# Designing a minibinder for a UBC core domain-containing protein

The target is a UBC core domain-containing protein from Euplotes crassus.

Target sequence: MPAAYIRRMNKEMSDLKKSGSADVWFYPTEESLLNYEGFIIGPEGSPFEGGMFNMNITIPNDYPFKPPKLVFTTKIFHPSIDFNTGFISMDILYDQWSPAITVPNVLKLIRDFMACPIGDLFQNMEAKCLYHFDYPRYLEVAKYYTQEYA

Starting binder sequence: EEDEEEEDEDERRARRLFIAEQILDAIEQLAEAYKRYIKGASSEERREIKTRVLRFIRRLARKARGDGPEEIEEIIEEIEE

Modelled complex:
Amino acid sequence: MPAAYIRRMNKEMSDLKKSGSADVWFYPTEESLLNYEGFIIGPEGSPFEGGMFNMNITIPNDYPFKPPKLVFTTKIFHPSIDFNTGFISMDILYDQWSPAITVPNVLKLIRDFMACPIGDLFQNMEAKCLYHFDYPRYLEVAKYYTQEYA
Amino acid sequence: EEDEEEEDEDERRARRLFIAEQILDAIEQLAEAYKRYIKGASSEERREIKTRVLRFIRRLARKARGDGPEEIEEIIEEIEE
Repeated sequence: MPAAYIRRMNKEMSDLKKSGSADVWFYPTEESLLNYEGFIIGPEGSPFEGGMFNMNITIPNDYPFKPPKLVFTTKIFHPSIDFNTGFISMDILYDQWSPAITVPNVLKLIRDFMACPIGDLFQNMEAKCLYHFDYPRYLEVAKYYTQEYA
Repeated sequence: EEDEEEEDEDERRARRLFIAEQILDAIEQLAEAYKRYIKGASSEERREIKTRVLRFIRRLARKARGDGPEEIEEIIEEIEE
């Protein structure tokens, strides 16, 4: 049954296409109109530069009143992203979600967040420690994983 | 039950083609970005950018599962030239 969220998701895809974006993109999967795959091109000037990072995106039935669930499926070494599960610790995906936010907005915010983590939440202690106490080493390790997996 | 799972073969095929169209759109945007990125780039930079972009395009092409192969191959050939 075509629900309002389907029309909204189609509009969000159309709006992203019209913007001419080559940095973030998402498309539905065969299995469900609520399941999408996305990708984010690593921000220029960051240790993720040169990588294509894939994501699974799950849209809740009551979107946009509840946030989408996004997880990385490409390994990424980052303080706020769980290396094994791809779980992303960003407030806008949980406590700070607003129905005015769209999936293209979220993808772009995650891309900015990859380059410039904001906040004290962490999911990867090794990355967090290197980020704060040995930044050059953090860059080396993050870049290594980008070259190997992205 | 089974009739719902068997939901019209035409509808499933249309959905696969729609997905392939979205993937082709992404590939076209990457190819267009490639043309912009290599302007003014050194020969070595162009080779690195070409390799990276082709890797991305081929990864996306596999997700289209063959529903848009001719257009994708044309884009790849243009970049490889």

All structures and binding effects described here are predicted by computation, not measured in a laboratory.

## The two helices and the loop

Problem: What does p.Arg52Glu, in helix 2, do to the starting binder?

Solution: It is predicted to weaken binding. Binder Arg52 rests against target Gly50, whereas the glutamate variant cannot be placed reliably on the target. The shorter side chain or the reversed charge may be responsible.

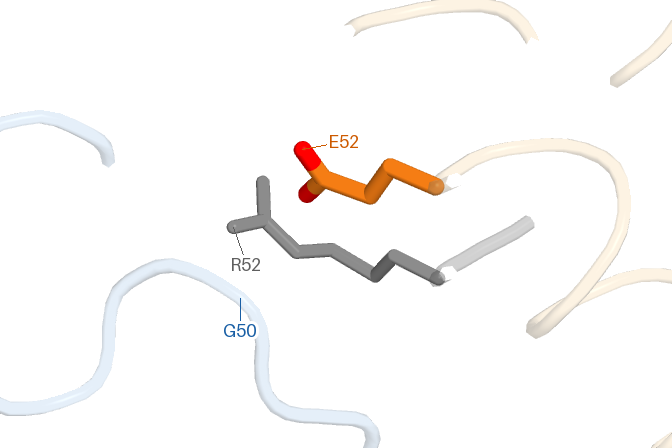
Close-up of p.Arg52Glu, with the old side chain in gray, the new one in orange and target Gly50 in blue. The close-ups each come from a single predicted structure, whose polar contacts are dashed; a bond that most other predictions lack is treated as absent in the text.

Problem: How does p.Ile19Glu, in helix 1, fare?

Solution: The modelled interface deteriorates. Binder Ile19 lies across target Pro28, Thr29 and Glu30, and no dependable pose emerges after the swap. Glutamate probably gives up a compact hydrophobic fit while bringing negative charge near target Glu30.

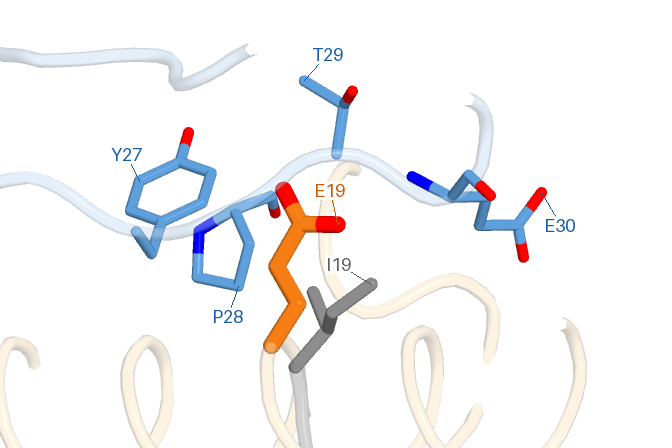
The p.Ile19Glu variant laid onto the earlier design's pose, with target Tyr27, Pro28, Thr29 and Glu30.

Problem: What follows from p.Arg59Tyr in helix 2?

Solution: Weaker binding is predicted. Binder Arg59 hydrogen-bonds to target Asn54 and the backbones of target Met52 and Ala150, and also leans on that methionine. The variant's placement is uncertain, but a rigid ring may fit poorly where a flexible polar side chain can reach a partner.

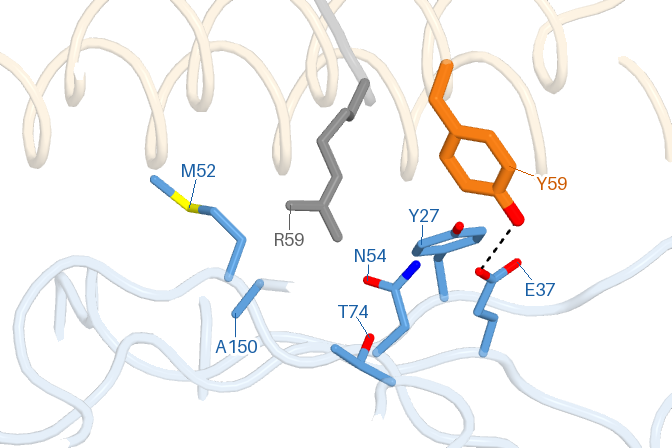
The p.Arg59Tyr swap near target Met52, Asn54 and Ala150.

Problem: What is the effect of p.Ile19Trp in helix 1?

Solution: The modelled interface deteriorates sharply. Isoleucine's fit against target Pro28, Thr29 and Glu30 gives way to a complex with no trustworthy arrangement. Hydrophobicity alone seems insufficient here, and tryptophan is probably too large.

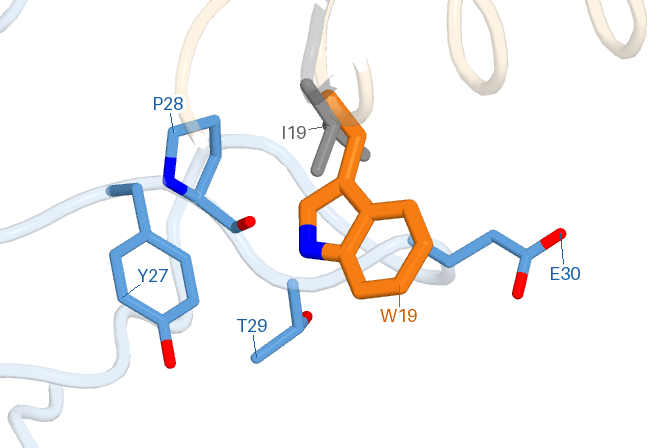
Close-up of p.Ile19Trp with target Tyr27, Pro28, Thr29 and Glu30.

Problem: How does p.Arg15His, in helix 1, compare with the running best, still the starting binder?

Solution: Predicted binding is about the same, and the swap is not kept. Binder Arg15 hydrogen-bonds to the backbone of target Glu30. Histidine bonds to the backbone of target Thr29 instead and rests on Glu30, so one backbone bond plausibly stands in for the other.

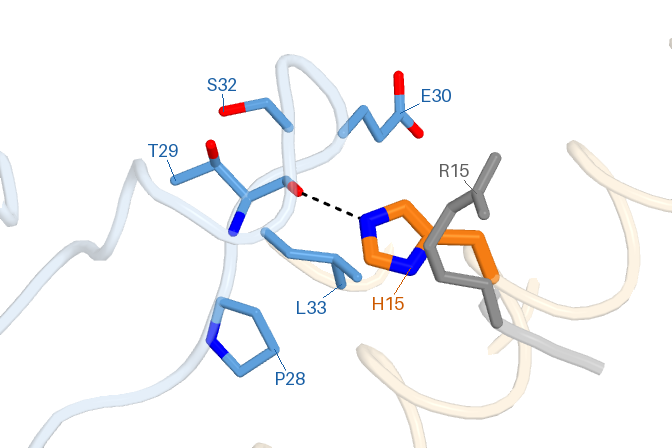
The p.Arg15His swap beside target Pro28, Thr29 and Glu30.

Problem: What happens with p.Arg65Tyr, in a binder loop?

Solution: This swap is predicted to weaken binding. Binder Arg65 only grazes target Glu30, yet the tyrosine variant has no well-defined pose. Lost attraction to that acidic residue is a possibility, though so faint a contact explains little.

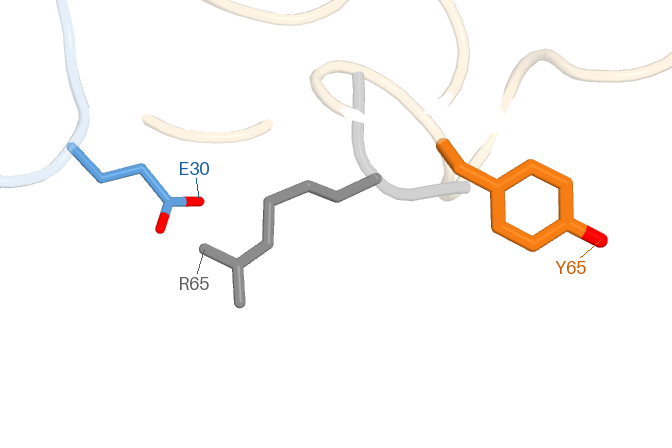
Close-up of p.Arg65Tyr with target Glu30.

## Along helix 1

Problem: How does the design respond to p.Ala26Arg?

Solution: Its modelled interface deteriorates. Binder Ala26 tucks its methyl group against target Trp25 and Phe39, while the arginine variant finds no reliable placement. A long, charged side chain probably crowds a spot where the helix comes close to these aromatic rings.

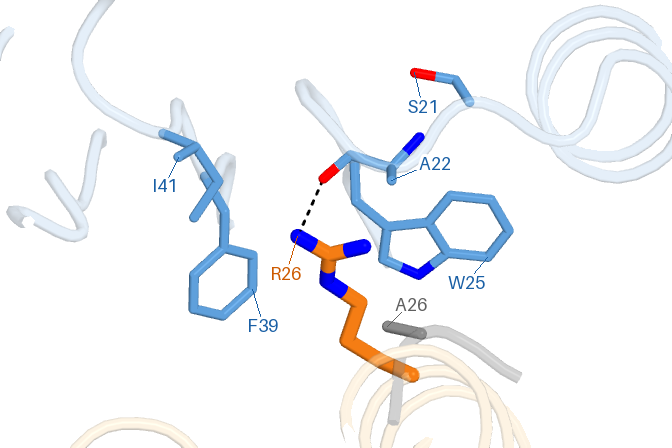
The p.Ala26Arg swap with target Trp25, Phe39 and Ile41.

Problem: What does p.Tyr37Arg do?

Solution: It is predicted to strengthen binding greatly, and this variant becomes the running best. Binder Tyr37 merely brushes target Asp23, and arginine holds no steady contact in this model. Elsewhere, binder Gln22 gains packing against target Tyr27. Added positive charge may suit the acidic residues nearby, but the contacts do not account for so large a gain.

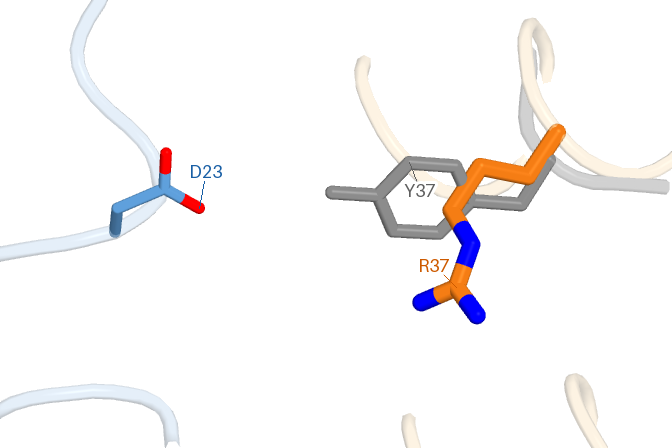
Close-up of p.Tyr37Arg with target Asp23.

Problem: What comes of p.Glu4Tyr, near the binder's N-terminus?

Solution: The modelled interface holds level, so the running best stays. Neither glutamate nor tyrosine engages the target steadily here. Binder Gln29 picks up a contact with target Ser21, without evident benefit.

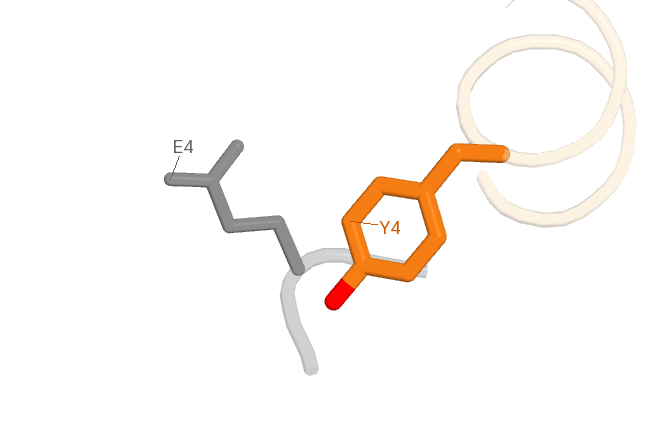
The p.Glu4Tyr swap, with the old binder laid onto the new pose and no target residue close enough to draw.

Problem: How does p.Phe18Leu fare?

Solution: Predicted binding hardly changes, and phenylalanine is retained. Binder Phe18 covers target Met13 and Pro28, whereas leucine reaches only the proline. Binder Arg59 also loses its hydrogen bond to target Asn54. A smaller hydrophobic side chain appears to be enough at this position.

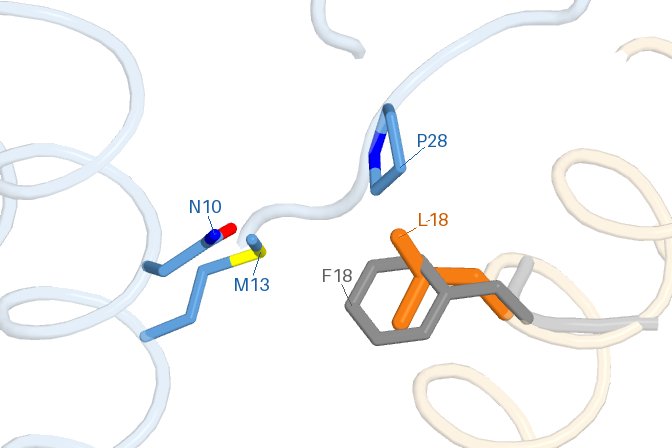
Close-up of p.Phe18Leu with target Asn10, Met13 and Pro28.

Problem: What is the result of p.Ile23Ser?

Solution: Binding is predicted to weaken. Binder Ile23 sits against target Tyr27, but serine only skims target Pro28, and the binder shifts. Binder Gln22, Ala26 and Leu30 gain packing with target Pro28, Tyr27 and Phe39, respectively. Meanwhile, binder Arg15 and Arg16 lose their packing against target Glu30, and Arg15 loses its backbone hydrogen bond there. Isoleucine's nonpolar bulk likely helps hold the helix in place.

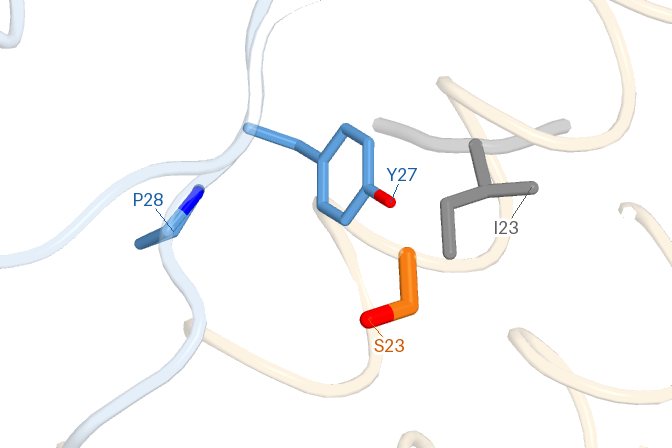
The p.Ile23Ser swap beside target Tyr27 and Pro28.

Problem: What does p.Gln22Met change?

Solution: The modelled interface improves, and the swap joins p.Tyr37Arg in the running best. Binder Gln22 touches target Tyr27 and makes a backbone hydrogen bond to target Trp25. Methionine keeps both interactions and adds packing against target Met13, Lys17 and Trp25. Its flexible, nonpolar chain probably suits these rings and hydrocarbon segments better than an amide does. Elsewhere, binder Gln29 gains contact with target Ser21, and binder Arg59 loses its bond to target Asn54.

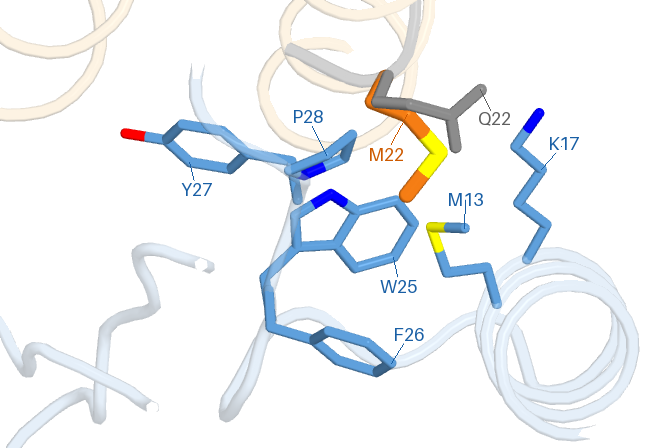
Close-up of p.Gln22Met with target Met13, Lys17, Trp25 and Tyr27.

Problem: How does the double swap p.Glu6Thr/p.Gln29Asn perform?

Solution: It is predicted to strengthen binding, and both swaps are carried forward. Binder position 6 has no lasting target contact before or after. Binder Gln29 lies against target Gly20, Ser21, Ala22 and Trp25; asparagine gives up the tryptophan, keeps the loop contacts and hydrogen-bonds to the backbone of Ser21. Binder Arg59 loses its bond to the backbone of target Met52. The shorter amide may match the target loop better, but neither swap is tested alone, so neither can take the credit.

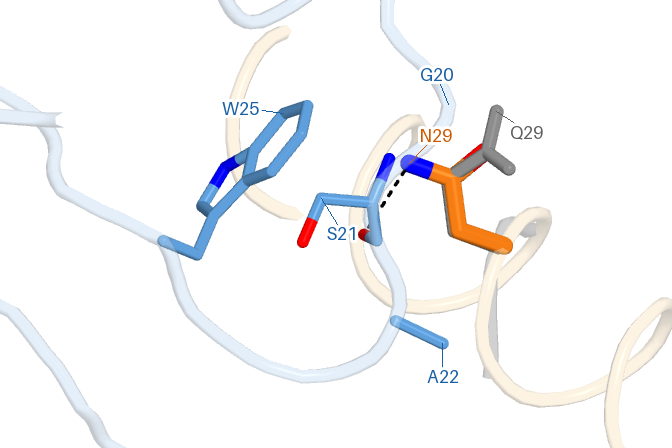
Close-up of p.Gln29Asn with target Gly20, Ser21, Ala22 and Trp25.

## The face of helix 2

Problem: What does p.Arg59Gln do to the running best?

Solution: Predicted binding stays much the same, and arginine remains. By now binder Arg59 hydrogen-bonds only to the backbone of target Ala150, and glutamine bonds to target Asn54 instead. Together with the tyrosine result on the starting binder, this suggests that flexible hydrogen bonding matters more here than positive charge.

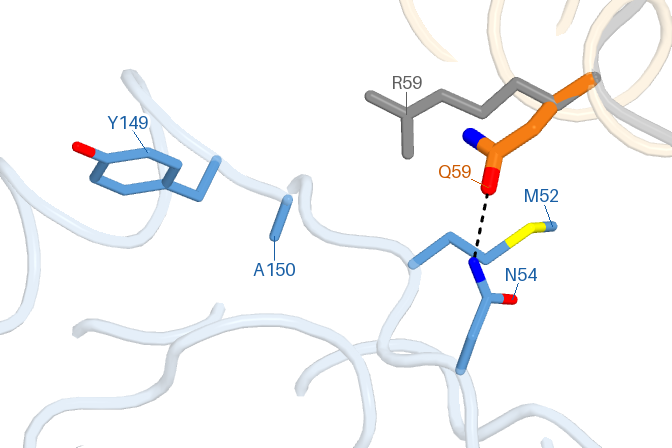
The p.Arg59Gln swap with target Met52, Asn54, Tyr149 and Ala150.

Problem: What follows from p.Phe56Trp?

Solution: The modelled interface is neither better nor worse, and the swap is set aside. Both rings lie against target Ile41, Gly50, Gly51 and Met52, and tryptophan adds a hydrogen bond to the backbone of Gly50. The shared aromatic packing probably does most of the work, since a new hydrogen bond may only repay the cost of displacing water.

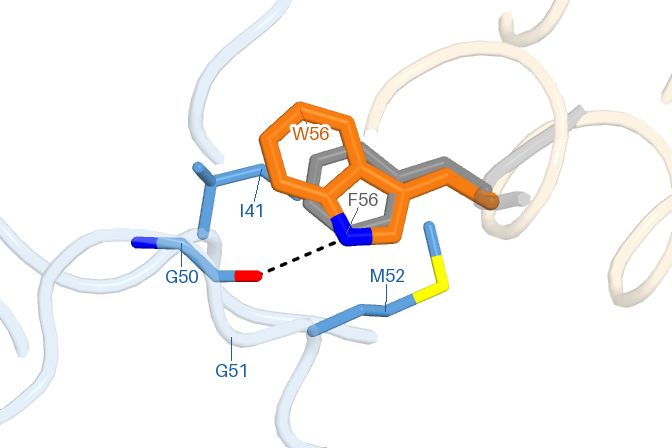
Close-up of p.Phe56Trp with target Ile41, Gly50, Gly51 and Met52.

## The N-terminal end of helix 1

Problem: How does p.Glu4Tyr fare on the current running best?

Solution: Predicted binding is again essentially unchanged, and glutamate stays. Neither side chain makes a steady target contact. A salt bridge that binder Arg65 now forms with target Glu30 disappears in the variant, which suggests that this bridge is dispensable.

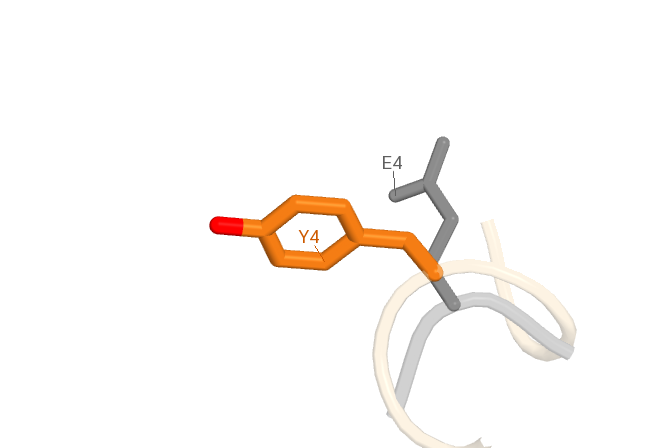
Close-up of p.Glu4Tyr, with no target residue near enough to draw.

Problem: What is the effect of p.Glu9Pro?

Solution: The modelled interface holds steady, and the swap is not adopted. Binder position 9 has no persistent target contact with either residue. Proline often disrupts helices, but any distortion here may lie too far from the binding face to matter.

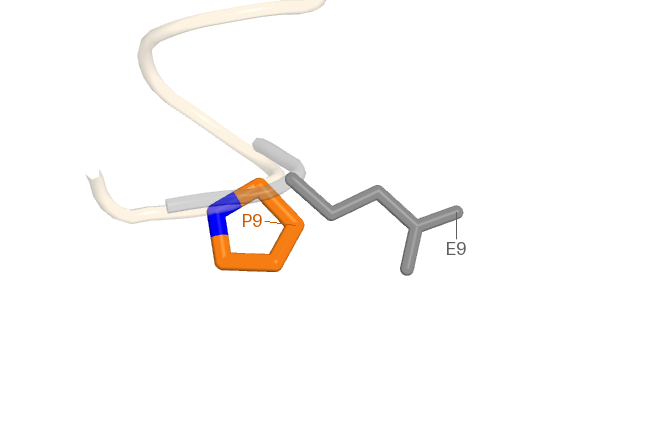
The p.Glu9Pro swap, with no target residue close enough to be shown.

## The whole interface

The best design overall carries p.Glu6Thr/p.Gln22Met/p.Gln29Asn/p.Tyr37Arg. It is predicted to bind far more strongly than the starting binder, and its interface is modelled with confidence.

Final binder sequence: EEDEETEDEDERRARRLFIAEMILDAIENLAEAYKRRIKGASSEERREIKTRVLRFIRRLARKARGDGPEEIEEIIEEIEE

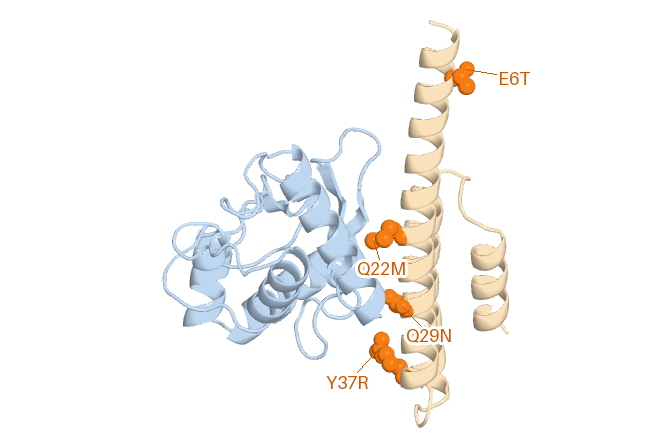
The whole final complex, with the target in pale blue, the binder in pale orange and the side chains that differ from the start as orange spheres.

The predictions favor a hydrophobic stripe on binder helix 1, facing target Trp25, Tyr27, Pro28 and Phe39: isoleucine at 19 and 23, flexible methionine at 22, small alanine at 26, and phenylalanine or leucine at 18. On helix 2, they favor an aromatic ring at binder position 56 over target Ile41 and Met52, with binder Leu60 alongside against target Phe39 and Met52.

Polar contacts surround this core in the model. Binder Asn29, introduced together with Thr6, bonds to the backbone of target Ser21, while binder Arg15, Arg55 and Arg59 also hydrogen-bond to the target backbone. Histidine serves about as well at 15, as does glutamine at 59. Binder Asp25 pairs with target Lys17, and binder Arg37, Lys63 and Arg65 pair with target Glu44, Glu37 and Glu30, respectively. The Arg37 bridge is not seen when that swap is first made, so it is only a possible reason for the large gain.

The predictions argue against glutamate or bulky tryptophan at binder position 19, small polar serine at 23, arginine at 26, charge reversal at 52, and tyrosine at 59 or 65. The swaps tried at binder positions 4 and 9, away from the target, offer no predicted advantage.